The target was an ADP-ribosylation factor with the sequence: MGLTISSLFSRLFGKKQMRILMVGLDAAGKTTILYKLKLGEIVTTIPTIGFNVETVEYKNICFTVWDVGGQDKIRPLWRHYFQNTQGLIFVVDSNDRERIQEGADELQKMLQEDELQDAVLLLFANKQDLPNAMAISEMTDKLGLQSLRNRTWYVQATCATQGTGLYEGLDWLSNELSKR

The starting design was a 64-residue minibinder: RRPIMTHEQWQLNDDGSLTITVRFIDADTGEVVDEFEITPPEDDYERYFEIYMEKKREKLAKVQ

Co-folded model of the target and the binder:
């Protein structure tokens, strides 16, 4: 089974315009996931105050990726990308106990955005192959997922470098979005 | 029909102005196939974003 936008999201073709956001802290593994989806990889400079966004459009699907965290001055600019968002993928380094609370805070901020209230949530618990990675149940607890109301969500263990779990998580998301 | 990735860099400059640098990249090769820069007026961000998005769509269609 191929890991391309065409193979994963073909059930959504012909529907209304859909944006799928993939976000998370730097170093969580988003670049590796983009590579596995055959979306390329760009090395670029990070502005002093600003952010970088990668977008791939295929048919009615708009897949958009950026790093969250760090720069409160730029958050109002993110709202430009929230329009028509049906799926939110949040990538977390499951082995990074030092930053898990920062990740949880960023996730909560994203979920409070008005434009994202109808989006389903896919949580990639990345780097699960590492021996000291947090268990999925621990991740679920620390990210506050059990307290979410009126939100469809799912946690998928992944190892982006090996591609493990990516199909299963994205297939779940595609299926949930197909119901709309 | 070529798979194009759009890279947008948003920079808030020291003087309060905003610079958006847009690169269209061939997703198969990683090469930049077009690039342009826009500095929207600070006072009218929302209207400028609509015009910017239209310009981005037009340029993307030309490289695909």
């Amino acid at each position: 089974m191929g890991l391309t936008i065409s193979s994963l999201f073909s059930r959504l073709f012909g529907k209304k315009q859909m944006r799928i956001l993939m976000v998370g802290l730097d170093a969580a593994g988003k670049t590796t996931i983009l590579y596995k989806l055959k979306l390329g990889e760009i090395v670029t400079t990070i502005p002093t105050i600003g952010f970088n966004v990668e977008t791939v459009e295929y048919k009615n699907i708009c897949f958009t990726v950026w790093d969250v965290g760090g720069q409160d001055k730029i958050r109002p600019l993110w709202r430009h990308y929230f329009q028509n968002t049906q799926g939110l993928i949040f990538v977390v380094d499951s082995n990074d106990r030092e930053r898990i609370q920062e990740g949880a805070d960023e996730l909560q901020k994203m979920l409070q955005e008005d434009e994202l209230q109808d989006a389903v949530l896919l949580l990639f618990a990345n780097k699960q192959d590492l021996p000291n990675a947090m268990a999925i149940s621990e991740m679920t607890d620390k990210l506050g997922l059990q307290s979410l109301r009126n939100r469809t969500w799912y946690v998928q263990a992944t190892c982006a470098t090996q591609g493990t779990g990516l199909y299963e998580g994205l297939d779940w998301l595609s299926n949930e979005l197909s119901k709309r | 029909r070529r798979p194009i990735m759009t890279h947008e860099q948003w920079q808030l400059n020291d003087d309060g102005s905003l610079t958006i640098t847009v690169r269209f990249i061939d997703a198969d090769t990683g090469e930049v196939v077009d690039e342009f820069e826009i500095t929207p007026p600070e006072d009218d961000y929302e209207r400028y974003f609509e015009i910017y998005m239209e310009k981005k769509r037009e340029k993307l269609a030309k490289v695909q």

The site comprised a target strand running from Phe51 to Tyr58, the loop preceding it, and neighbouring helical surfaces bearing Leu39 and Ile74, Leu77, His80 and Tyr81. In the starting design, the binder's first strand paired with the target through backbone hydrogen bonds to Ile49, Phe51, Val53 and Thr55, while its helix rested against target Leu77 and His80. All structures and binding outcomes described here were computed, and none was measured. Each round mutated the best design so far, termed the template.

Round 1 introduced Phe49His+Met53Gln, which our calculations indicated strongly disfavored complex formation. Both original residues lay in the binder helix and packed against target His80, whereas the variant could not be placed reliably. More polar side chains may have covered the imidazole ring less well, although the two mutations were not tested separately. The starting design remained the template.

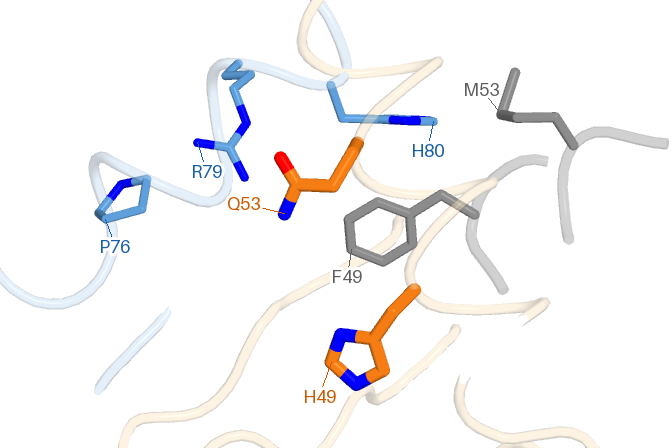
Phe49His+Met53Gln overlaid on the template pose near target Pro76, Arg79 and His80, with old side chains gray, new ones orange and target residues blue. Dashes in these pictures mark polar contacts in a single prediction; the text goes by what most predictions agree on, which may be fewer bonds.

With His7Pro+Ala27Glu in round 2, the binder was predicted to bind far worse. His7, in the first strand, had hydrogen-bonded to target Asn52 and contacted Ile42, Thr44 and Glu54; Ala27, in a loop, had grazed target Leu39 and Gly40. No dependable pose emerged. Proline lacks an amide hydrogen and restricts the backbone, so it may have distorted the pairing strand.

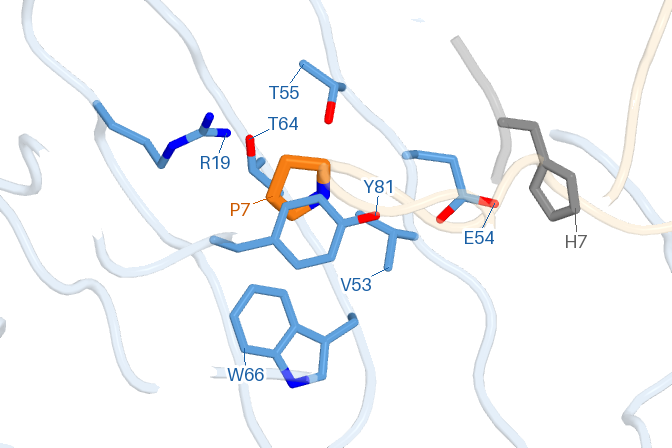
His7Pro overlaid on the template pose near target Val53, Glu54 and Thr55.

The Gln11Glu+Glu46Arg variant of round 3 was computed to perform far worse than the template. Strand residue Gln11 had rested on target Pro47, while helix residue Glu46 had no consistent partner. Both mutations altered charge, but the variant's placement was uncertain and the contacts did not explain the loss.

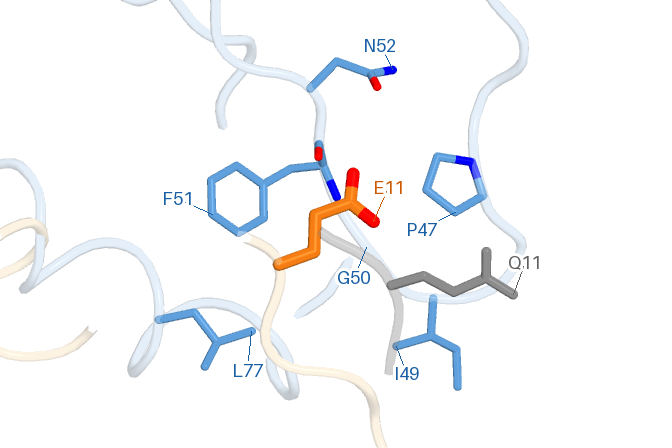
Gln11Glu overlaid on the template pose near target Pro47, Ile49 and Gly50.

For Ile4Phe+Glu46Gln+Leu60Tyr in round 4, predicted binding was essentially flat. Phe4 extended the strand pairing with a backbone hydrogen bond to target Glu57, while Gln46 and Tyr60 in the helix only brushed the target. Contacts with target Tyr58 and a salt bridge from binder Lys56 to Glu57 appeared, but binder Met5 left target Gly40 and Glu54. These changes perhaps cancelled out, and the template was retained.

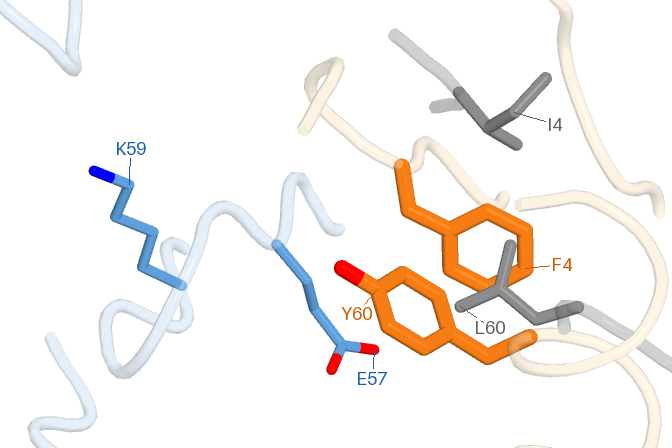
Ile4Phe+Leu60Tyr beside target Glu57 and Lys59.

Carrying Glu8Ser+Phe49Tyr in round 5, the binder was expected to bind much more weakly than the template. Strand residue Glu8 had packed against and hydrogen-bonded to target Tyr81, and Phe49 had covered the adjacent His80. The variant had no reliable pose, leaving open whether the shorter serine or the added tyrosine hydroxyl was responsible.

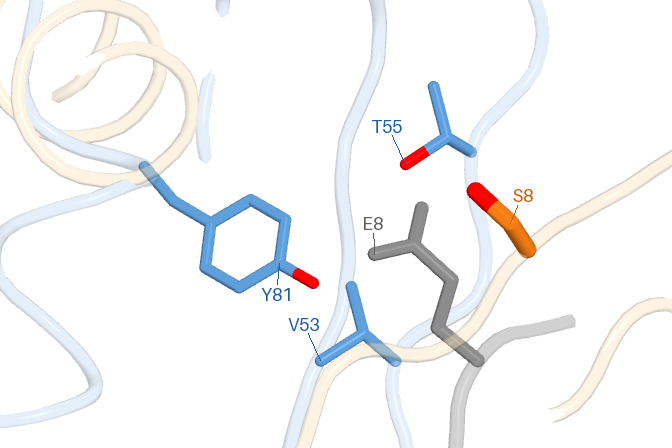
Glu8Ser overlaid on the template pose near target Val53, Thr55 and Tyr81.

In round 6, calculations indicated that Thr6Ser+Gln9Lys+Met53Gln strongly disfavored association. In the binder, Thr6 had paired with target Thr55, Gln9 had hydrogen-bonded to target Asn52 and the Thr45 backbone, and Met53 had contacted His80. The new complex could not be modelled with confidence. A lysine side chain cannot both donate and accept hydrogen bonds as glutamine does, which was one of several possible causes.

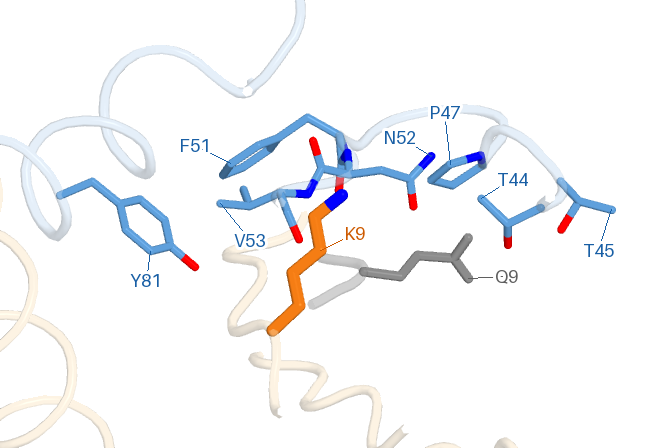
Gln9Lys overlaid on the template pose near target Thr45, Pro47 and Asn52.

With Leu12Met+Ala27Leu in round 7, the binder was predicted to bind better. Leu27 reached from its loop onto target Leu39 and Val56, plausibly covering a hydrophobic patch too distant for alanine. At the end of the first strand, Met12 lay against target Lys73, whereas Leu12 had paired with and packed against Ile49. Neither contribution was isolated, and both mutations entered the template.

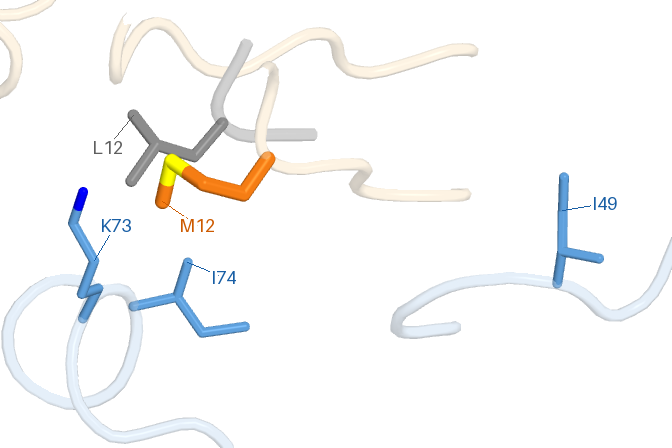
Leu12Met beside target Ile49, Lys73 and Ile74.

The Arg1Leu+Glu8Leu+Phe49Leu variant of round 8 performed far worse than the new template in the calculations. Leu1 made no persistent contact, where arginine had made only faint ones. Leu8 kept the backbone bond to target Val53 but lost the packing there and the hydrogen bond to Tyr81. Leu49 still met target His80, although a template salt bridge between binder Glu46 and target Arg79 disappeared. A weaker hold on the target helix was one reasonable interpretation.

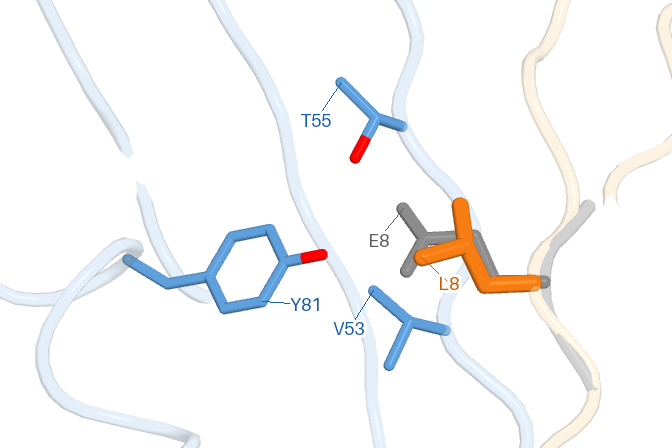
Glu8Leu beside target Val53, Thr55 and Tyr81.

For Glu8Thr+Gln11Arg in round 9, the prediction was little change in binding, so the template stood. Like leucine, Thr8 kept only the backbone bond to target Val53, and Arg11 remained peripheral. Binder Tyr52, however, gained a hydrogen bond to target Tyr81, perhaps compensating for the one lost. Glu8 therefore appeared replaceable, which cast more suspicion on the Phe49 mutations in rounds 5 and 8.

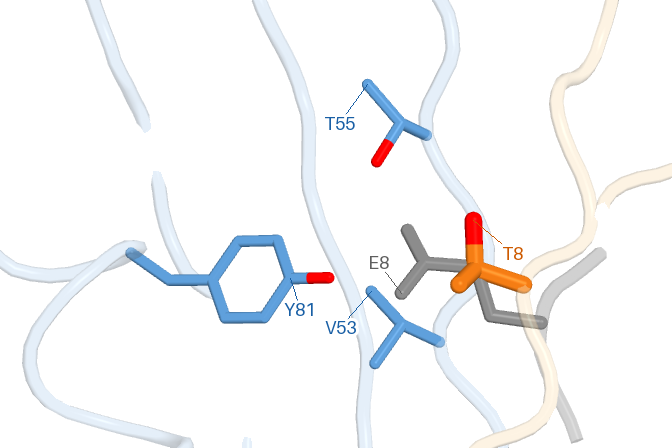
Glu8Thr beside target Val53, Thr55 and Tyr81.

Carrying Gln11Glu+Leu18Asp in round 10, the binder was modelled as binding far worse. Glu11 packed against target Pro47, but Asp18, in the second strand, lost leucine's light contact with target Ile74 and Leu77. Binder Trp10 and Leu27 also parted from target Tyr81 and Val56, respectively, despite gains elsewhere. A carboxylate beside a hydrophobic surface may have been costly, although Gln11Glu had now appeared in two large losses.

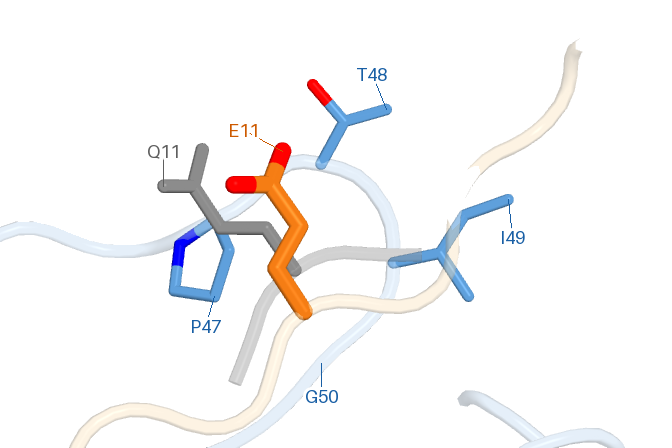
Gln11Glu beside target Pro47, Thr48, Ile49 and Gly50.

Our calculations for round 11 indicated that Trp10Phe+Leu27Ile+Lys56Arg favored complex formation. In the first strand, Phe10 preserved the backbone bond to target Phe51 and the packing with Phe51, Leu77 and Tyr81, while exchanging Ile74 for Val53. Ile27 still covered target Leu39 and Val56, and helix residue Arg56 lost lysine's hydrogen bond to Tyr81. The smaller ring may have fitted better between the target's strand and helix, but credit could not be apportioned. All three mutations were carried forward.

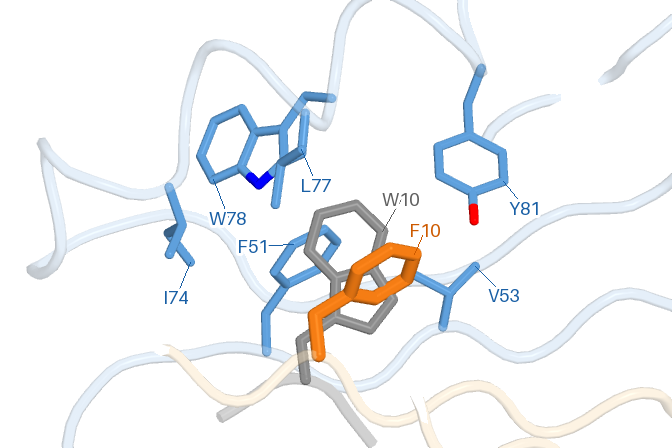
Trp10Phe among target Phe51, Val53, Ile74, Leu77 and Tyr81.

With Thr6Ile+Met12Leu in round 12, the binder was expected to bind more strongly, and the variant became the template. Ile6 kept the backbone bond to target Thr55, and the restored Leu12 met Lys73. Nearby, binder Ile4 paired with target Glu57 and Pro3 met Tyr58, although some contacts with target Asn52 and Val56 were lost. Isoleucine's preference for strands may have supported the longer pairing. Position 12 was harder to interpret: methionine had by now shifted to target Ile49, so each side chain had been modelled with both partners.

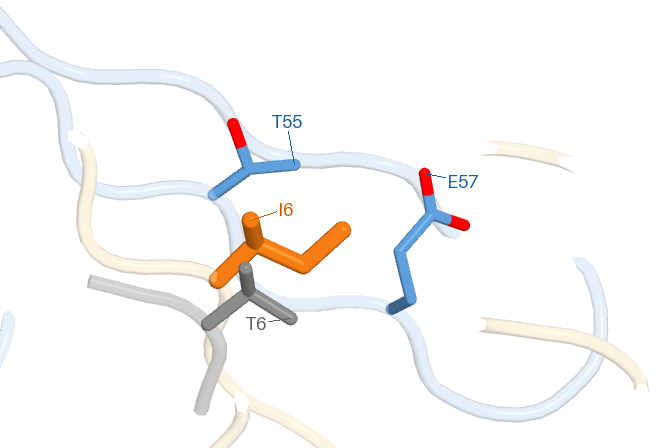
Thr6Ile beside target Thr55 and Glu57.

The Leu18Tyr+Arg23Met variant of round 13 was predicted to perform worse than the template. Both second-strand positions gained contact: Tyr18 added target Lys73 and Leu77 to Ile74, and Met23 settled against target Ile46. In the binder helix, however, Phe49 lost target Tyr81 and Met53 lost His80. The bulkier tyrosine may have gained its packing at the helix's expense.

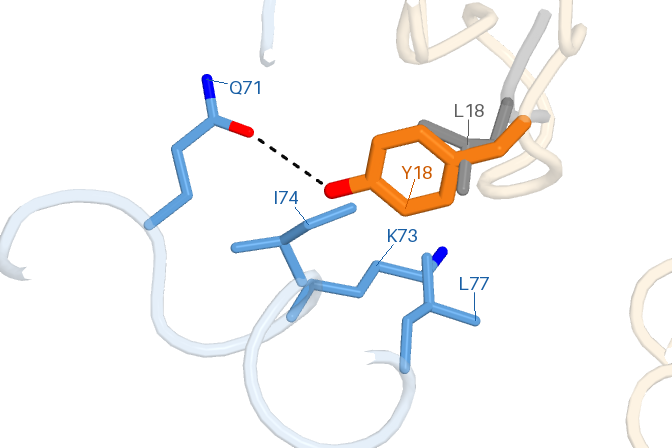
Leu18Tyr beside target Lys73, Ile74 and Leu77.

For Pro3Arg+Gln9Arg in round 14, computed binding went down. Near the amino terminus, Arg3 exchanged packing against target Tyr58 for a hydrogen bond to the Lys38 backbone, and binder Ile4 no longer paired with Glu57. Arg9 rested on target Pro47 but lacked the hydrogen bonds that Gln9 had made to the Pro47 and Ile49 backbones. Either loss could have loosened the first strand.

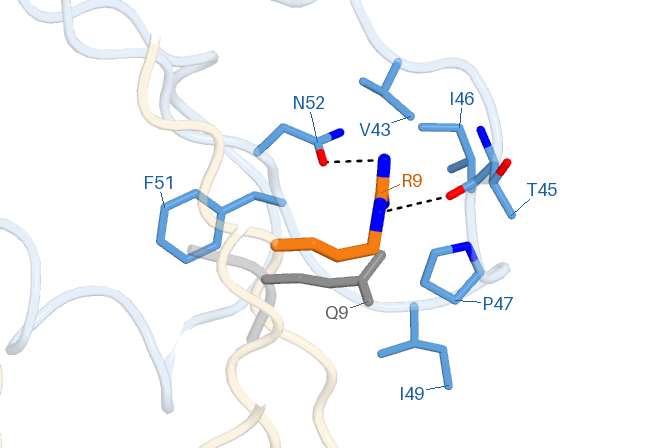
Gln9Arg beside target Pro47, Ile49 and Asn52.

Carrying Gln9Trp+Ile27Leu in round 15, the binder was predicted to bind less well than the template. Trp9 contacted target Ile46 and hydrogen-bonded to Asn52, but again the bonds to the loop backbone were missing. Leu27 retained target Val56 without Leu39, and binder Met53 lost His80. Since leucine had been tolerated at position 27 earlier, tryptophan seemed the likelier cause, though the reversal may have contributed.

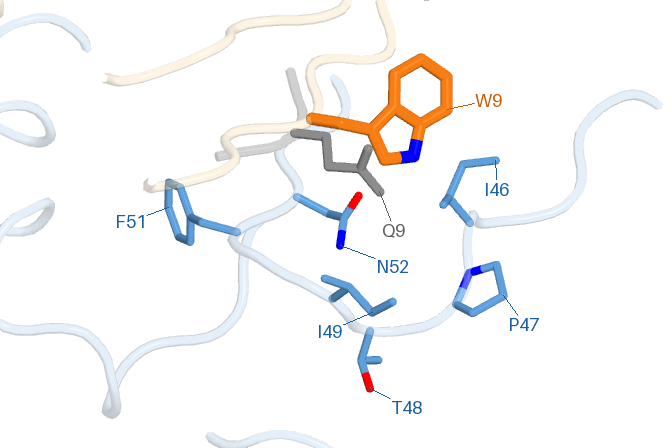
Gln9Trp beside target Ile46, Pro47, Ile49 and Asn52.

The best design was that of round 12, which differed from the start by Thr6Ile+Trp10Phe+Ala27Ile+Lys56Arg and was predicted to bind far better, with a confidently modelled interface.

Its sequence was: RRPIMIHEQFQLNDDGSLTITVRFIDIDTGEVVDEFEITPPEDDYERYFEIYMEKRREKLAKVQ

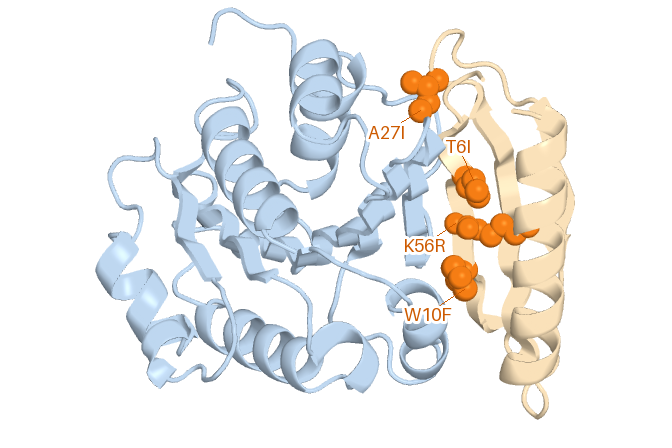
The final complex, with the target pale blue, the binder pale orange and side chains that differ from the start as orange spheres.

Taken together, the predictions favored a binder that extended the target's sheet, with positions 4, 6, 8 and 10 pairing with target Glu57, Thr55, Val53 and Phe51. Along that strand they favored isoleucine at 6, glutamine at 9 to hydrogen-bond the target loop, and phenylalanine at 10 against the hydrophobic surface around Phe51. On the flanks they favored a branched aliphatic residue at 27 over target Leu39 and Val56, leucine at 18 beside Ile74, and a helix presenting Phe49 and Met53 to target His80 and Glu46 to Arg79. Variants with proline at 7, glutamate at 11, aspartate or tyrosine at 18, or any tested replacement of Gln9, Phe49 or Met53 fared worse. The predictions argued for avoiding these changes, although each was only examined alongside other mutations.